User: My target is a bacterial antitoxin Xre/MbcA/ParS-like toxin-binding domain-containing protein, paired with a 74-residue minibinder.

Target: MSRYCGPDRERLVLELNYEERRRLAPIVMAILDDWKLDGEQQLAVLGMPGDTRPRHLNQYRQGTTPFPQEAELIDRARHIIGIQEALHLIFPRNPLMPGFWLSNPNNRQFGQAPVNIMLEDGLPGMERVWGHLDCTRNWS

Starting binder: SRRRRIRKLEKKLSIAKIIKRFFKKFLKEIRRLASRGMSRRSRRRYRRRARFYLGSLGRRIRRLRRRLARVRRR

Co-folded model of the target and the binder:
Amino acid sequence: MSRYCGPDRERLVLELNYEERRRLAPIVMAILDDWKLDGEQQLAVLGMPGDTRPRHLNQYRQGTTPFPQEAELIDRARHIIGIQEALHLIFPRNPLMPGFWLSNPNNRQFGQAPVNIMLEDGLPGMERVWGHLDCTRNWS
Amino acid sequence: SRRRRIRKLEKKLSIAKIIKRFFKKFLKEIRRLASRGMSRRSRRRYRRRARFYLGSLGRRIRRLRRRLARVRRR
């Protein structure tokens, strides 16, 4: 294994207290809104429980309700923040560029819009996208 | 307006601090997993990733503090 740019194979479990999850929620939701994801897409990328409705996301935007302490959801939030941070460093001057990059169907690395990989493949897909962005920055 | 600029900078600073704290927890968890047999390559990759974003956020926080101080002096 000569390259270290691929997705991480070992997953992390983060334990966050109530206040940490409450403060994180509006930050994550703002990122997803900036990516121009609709409510169903936001539910999907977060891996919210199946009975969650798009309108329920507003309480997270307002910062009045914490994300649930669900290991996969917290890890998905980690990936959302990490991807946004990576894209901000690559495109520091245009705040719309992260969303454009994620939605570009002609992305040469993935052969499709990177956001579709995240929506379809969940955490493994999100790690592929984040790992690629980290790898690209390491070569630059 | 000046007041609106201050509120925007304060919000950006608060968000950056929250994200930085989140990456600090990420780094702490990596160290815990290392004691439980995480592979050497995975440890190096996770540590490099966490340290990189902590450094980047630290620089962003310092820039925001300086900008906020300048706006408040006017």

How does the binder sit?

Reply: All structures and binding effects here are computed, not measured. Binder helix 1 lays I15, I18, I19, F22, F23 and F26 across a surface that includes target L24, I27 and I81. On helix 2, Y53 hydrogen-bonds to target W130, D134 and R137, while R49 forms salt bridges with target E127 and D134. Binder R45 and Y46 meet the target's N-terminal loop. Each design is compared with the parent, the best binder so far.

User: Does the swap I15->D gain or lose affinity?

Reply: Neither; predicted affinity is unchanged. Aspartate touches target I27 as isoleucine does, so this helix 1 position seems not to need a hydrophobic side chain. The parent stays.

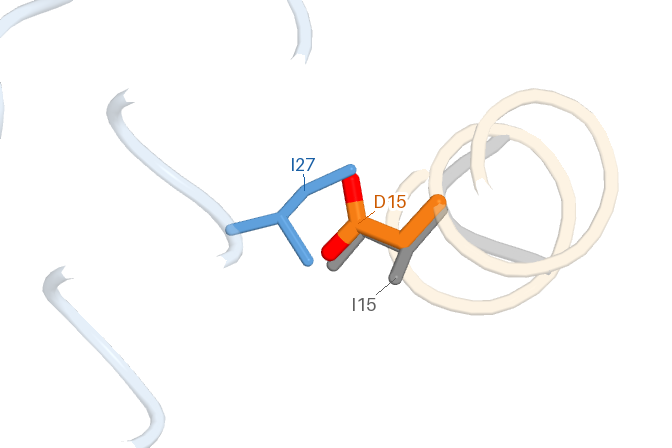
Binder I15->D beside target I27, with the old side chain gray, the new one orange and target residues blue. Each close-up shows one of several predicted models, with close polar atoms joined by dashes; the discussion ignores those that don't recur across predictions.

User: Is the S35->N design a stronger binder?

Reply: No, it is predicted to bind about as well. Neither polar residue makes lasting contact with the target from this spot on helix 1.

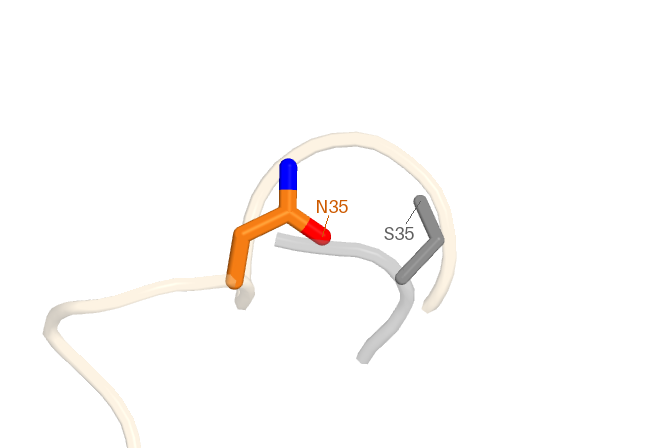
Binder S35->N, the old binder overlaid on the new pose, with no target residue near enough to draw.

User: After S42->H, does the binder attach better?

Reply: No, about as before in the prediction. Histidine reaches from helix 2 to target D8 and E10, which serine does not, and hydrogen-bonds to E10. These contacts bring no evident benefit, so S42 stays.

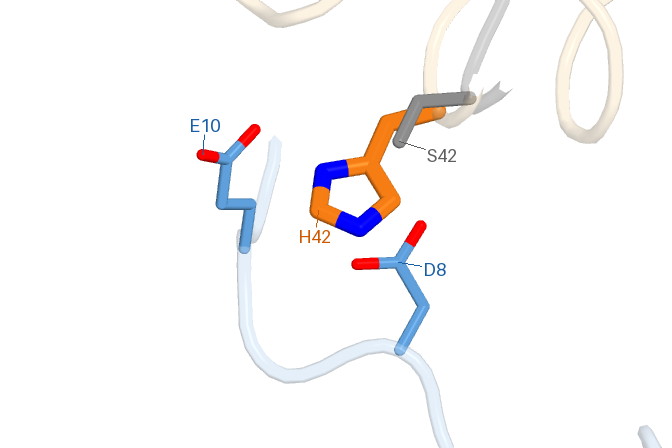
Binder S42->H with target D8 and E10.

User: Would you expect M38->K to help it engage?

Reply: No, modelled engagement seems unaffected. Both side chains only graze target E10 from the loop between the helices, and lysine forms no salt bridge with it.

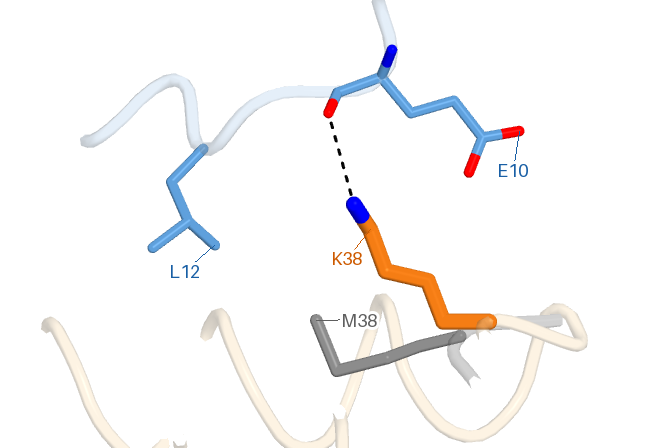
Binder M38->K with target E10 and L12.

User: With S39->N and R45->F, is the complex more or less stable?

Reply: More stable, by prediction, and this design becomes the parent. On helix 2, R45 lies against target Y4, hydrogen-bonds to the G6 backbone and pairs with D8. Phenylalanine instead rests on target G6 and P7, and binder R41 and S42 also settle against P7. In the loop, N39 now brushes target E10. A ring against proline may suit this patch, but neither swap is tested alone.

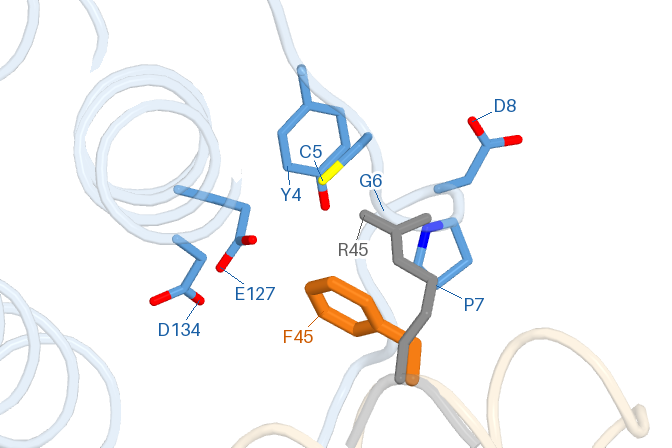
Binder R45->F with target Y4, G6, P7 and D8.

User: Do I18->L and Y53->I together gain or lose affinity?

Reply: They lose a great deal of predicted affinity, and both are dropped. L18 keeps the helix 1 contacts with target R23 and I27. I53 still touches target E85, but loses tyrosine's packing against A86 and W130 and its hydrogen bonds to W130 and D134. That makes position 53 the likelier cause, though the pair cannot prove it.

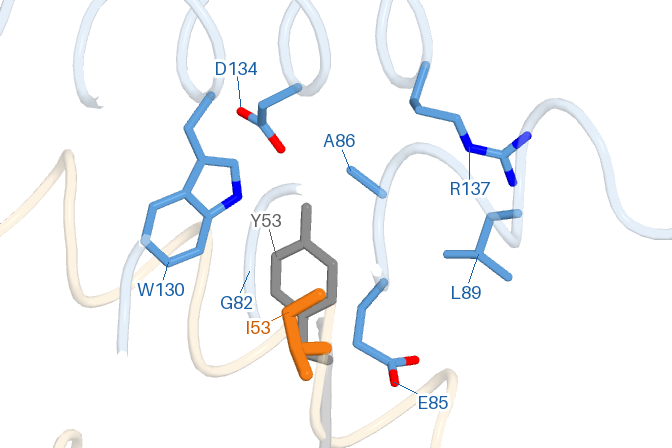
Binder Y53->I with target E85, A86, W130 and D134.

User: Is R73->A a stronger binder?

Reply: No, its computed binding is similar. Both residues sit in the binder's tail, without any persistent target contact.

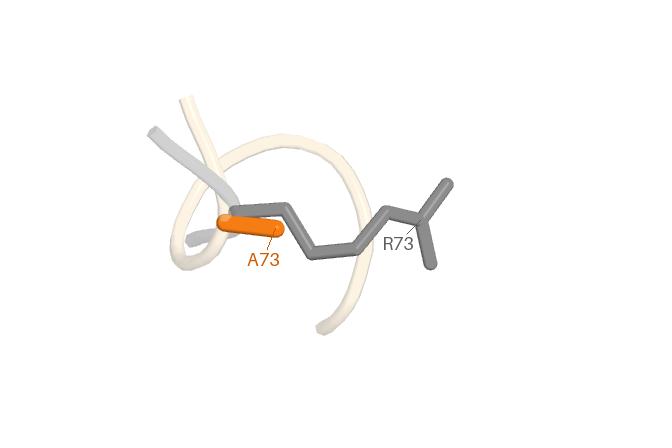
Binder R73->A, with no target residue within drawing range.

User: Does it attach better with I19->E and Y53->F?

Reply: No, it is predicted to attach far less well, so the parent stands. Phenylalanine keeps the ring contacts with target E85, A86 and W130, but lacks the hydroxyl that bonds to W130 and D134. On helix 1, E19 puts a charge against hydrophobic target I27 and I81, near the negative E85. Either swap could be responsible, or both.

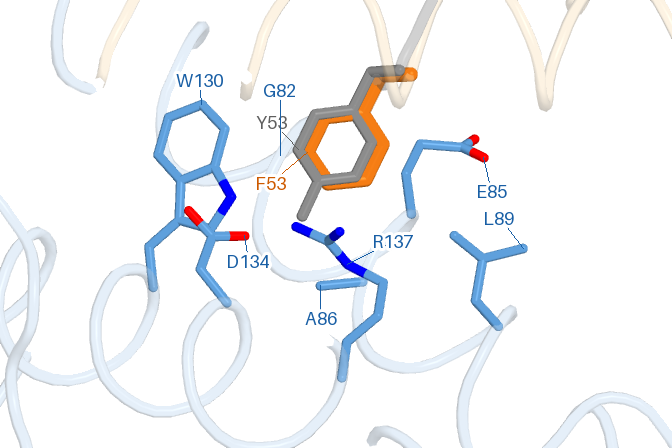
Binder Y53->F with target E85, A86, W130 and D134.

User: Should K12->Q help engagement?

Reply: No effect is predicted. Neither lysine nor glutamine holds onto the target from this early part of helix 1.

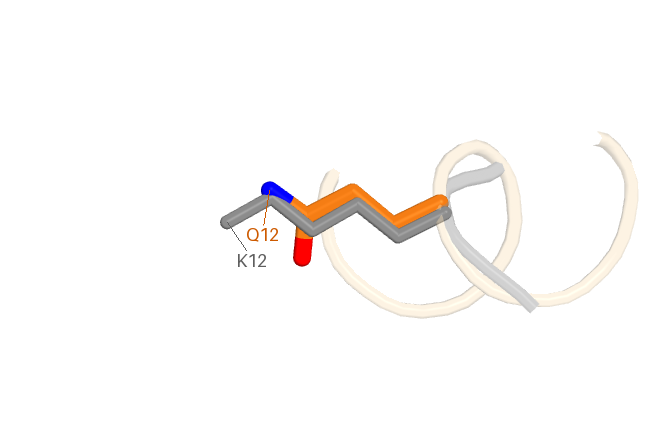
Binder K12->Q, with no target residue close enough to show.

User: Would R60->K make the complex more or less stable?

Reply: About equally stable in the model. Lysine keeps the positive charge on helix 2 and the salt bridge to target E85.

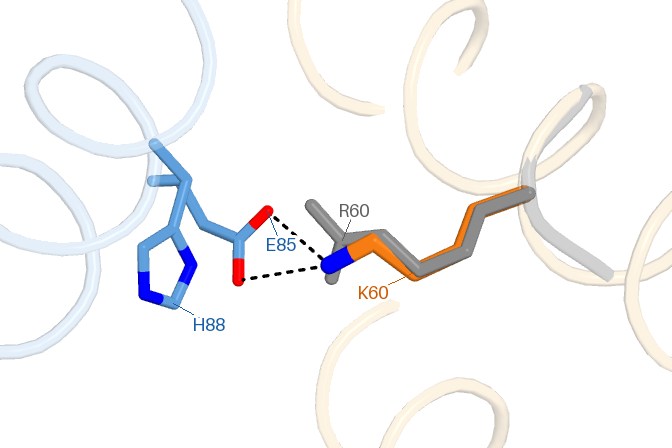
Binder R60->K with target E85 and H88.

User: Does Y46->P gain or lose affinity?

Reply: Neither, as computed. Tyrosine lies against target P7 and E10 and hydrogen-bonds to the E10 backbone, whereas proline merely skims D8. Proline also tends to disrupt helices. New helix 1 contacts with target L12, I74 and A77 may compensate, but the swap is not kept.

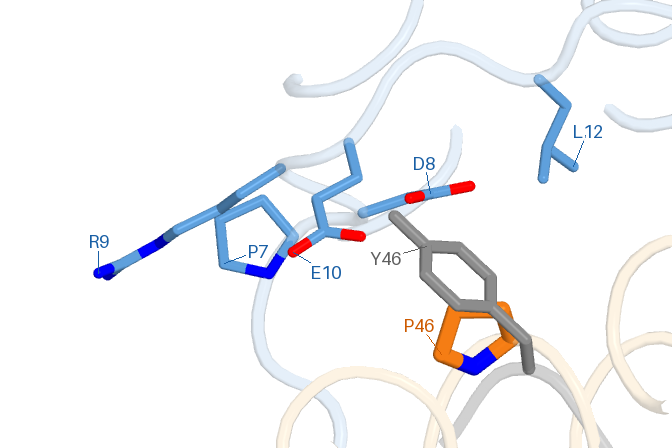
Binder Y46->P with target P7, D8 and E10.

User: Is Y46->E a stronger binder?

Reply: Yes, it is predicted to be stronger, and it becomes the parent. Glutamate trades tyrosine's contacts for salt bridges with target R9 and R78 and packing against L12, despite the negative E127 nearby. Binder F22 shifts toward target R23, and binder E29 gains a hydrogen bond to the target's E15 backbone. Since proline brings no gain, the charge pairing probably matters more than removing tyrosine.

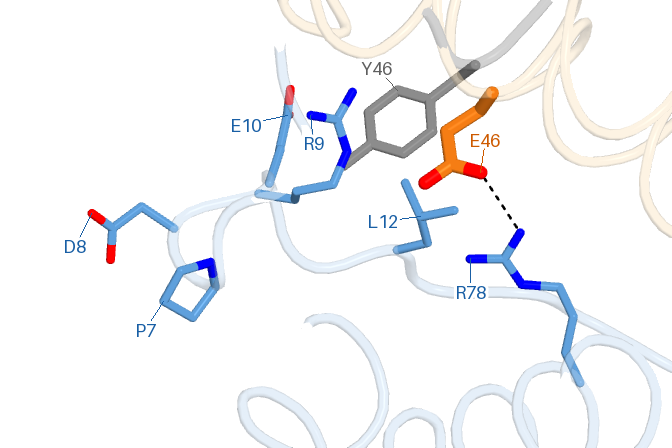
Binder Y46->E with target R9, L12 and R78.

User: Does M38->L make it attach better?

Reply: No, predicted attachment is much the same. Leucine keeps the contact methionine now makes with target L12 and adds E10, apparently to little effect.

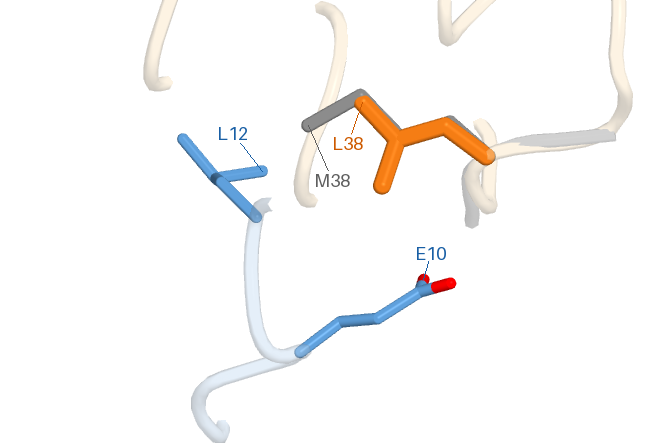
Binder M38->L with target E10 and L12.

User: Would R21->K with L33->I help it engage?

Reply: No, engagement looks unaffected in the model. On helix 1, K21 avoids arginine's close approach to the positive target R23, and I33 adds target V13 to leucine's L12 contact. Binder F23 loses touch with target W130, however. Neither swap is carried forward.

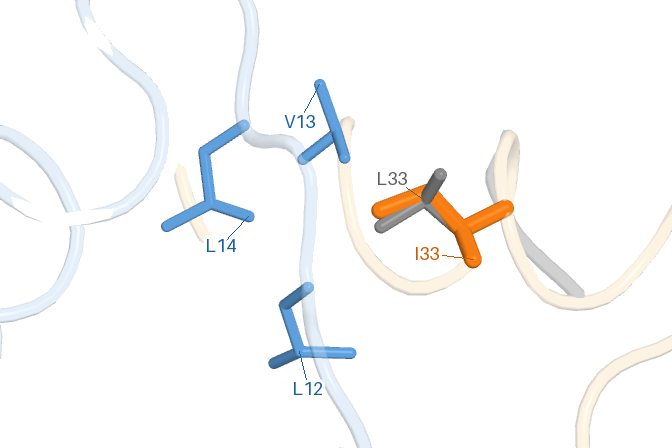
Binder L33->I with target L12, V13 and L14.

User: With M38->L and R49->E, is the complex more or less stable?

Reply: Much less stable, by prediction, so the parent stays. R49 pairs with target E127 and D134 and lies against W130. Glutamate gives these up and puts a negative charge beside D134, though it pairs with target R137. L38 slips off target L12, and helix 1 loses its hydrogen bonds to the target's E15 backbone. Because M38->L alone is neutral, the charge reversal is the likely cause.

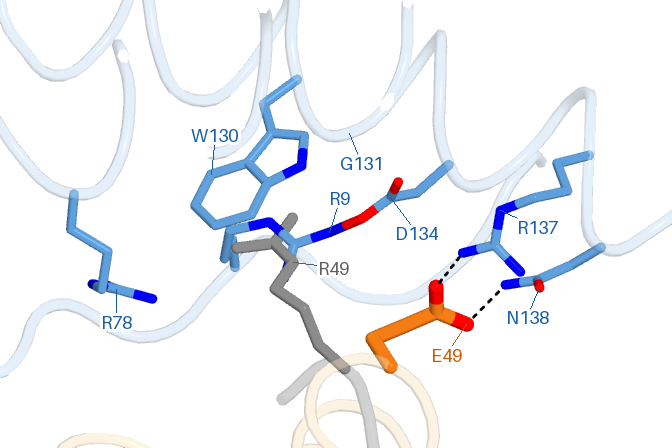
Binder R49->E with target W130, D134 and R137.

User: Does S42->T gain or lose affinity?

Reply: Neither; computed affinity holds level. Serine only brushes target R9 and E10, while threonine contacts P7 and hydrogen-bonds to E10. Binder M38 loses target L12. As with histidine, a bond to E10 brings no net gain.

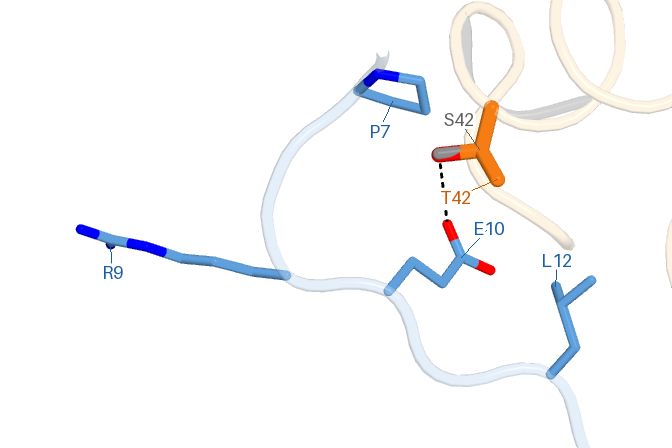
Binder S42->T with target P7, R9 and E10.

User: Is the design with both I15->D and S42->T stronger?

Reply: No, it is expected to bind about as well. I15 has no regular target contact in this parent, and D15 just grazes target I27. T42 rests against target E10, this time without the hydrogen bond.

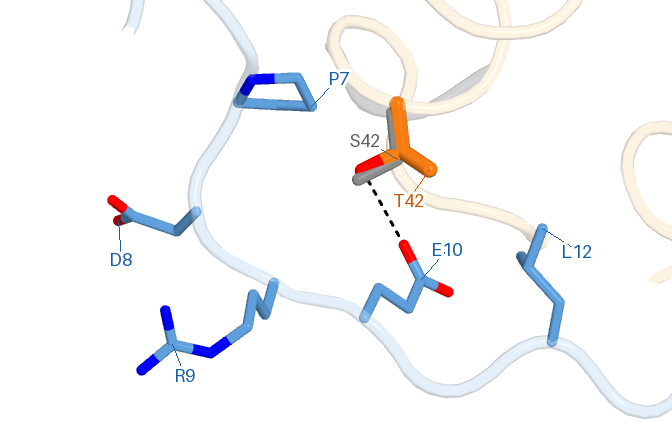
Binder S42->T, in the design with I15->D, beside target R9 and E10.

User: After F52->Q and R60->T, does it attach better?

Reply: No, about as before in the prediction. Glutamine gives up the ring's packing against target L89 and R137, only skimming R137 and N138. Threonine loses arginine's salt bridge to target E85 and hydrogen bond to H88. The contacts do not explain why these helix 2 losses are tolerated. The parent stays.

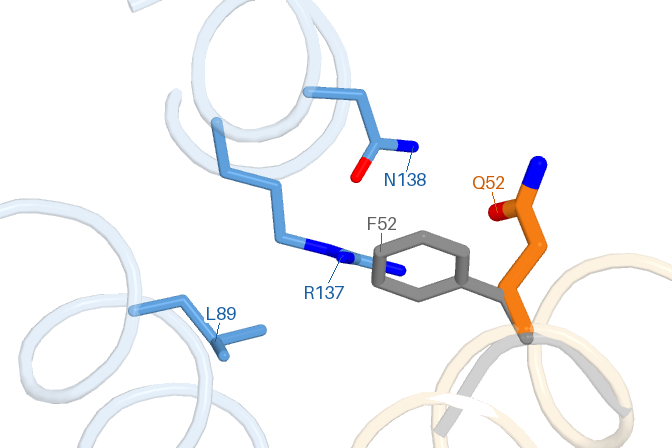
Binder F52->Q with target L89, R137 and N138.

User: Would you expect L57->M to help engagement?

Reply: No, predicted engagement is unchanged. Methionine reaches from helix 2 to lie against target E85, which leucine scarcely meets, while binder F23 loses target W130. L57 stays.

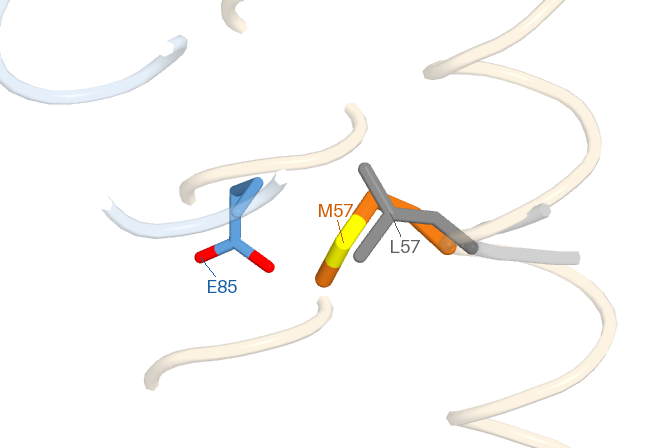
Binder L57->M with target E85.

User: Which design is best overall, and what does this target want?

Reply: The design carrying S39->N, R45->F and Y46->E is predicted to bind better than the start, with a confidently modelled interface.

Final binder: SRRRRIRKLEKKLSIAKIIKRFFKKFLKEIRRLASRGMNRRSRRFERRRARFYLGSLGRRIRRLRRRLARVRRR

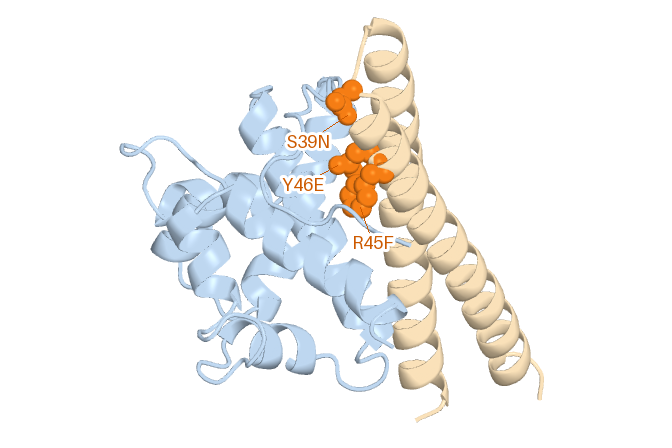
The final complex, with the target pale blue, the binder pale orange and side chains that differ from the start as orange spheres.

The predictions favor matching charges along binder helix 2: an acid at 46 for target R9 and R78, and arginine at 49 for target E127 and D134. They also favor tyrosine at 53, offering a ring and a hydroxyl to target W130 and D134, although both of its replacements come with a second swap. F45 against the target's N-terminal loop is favored together with N39.

On helix 1, binder I18, I19, F22, F23 and F26 supply hydrophobic packing around target L24, I27, R78 and I81. The three phenylalanines are never swapped, so their value is inferred from contacts alone.

Binder positions 12, 15, 21, 33, 35, 38, 42, 52, 57, 60 and 73 tolerate the swaps tried, and extra contacts there bring no predicted gain. The predictions argue against an acid at 49 and, less certainly, against putting a negative charge at 19 or removing the tyrosine at 53.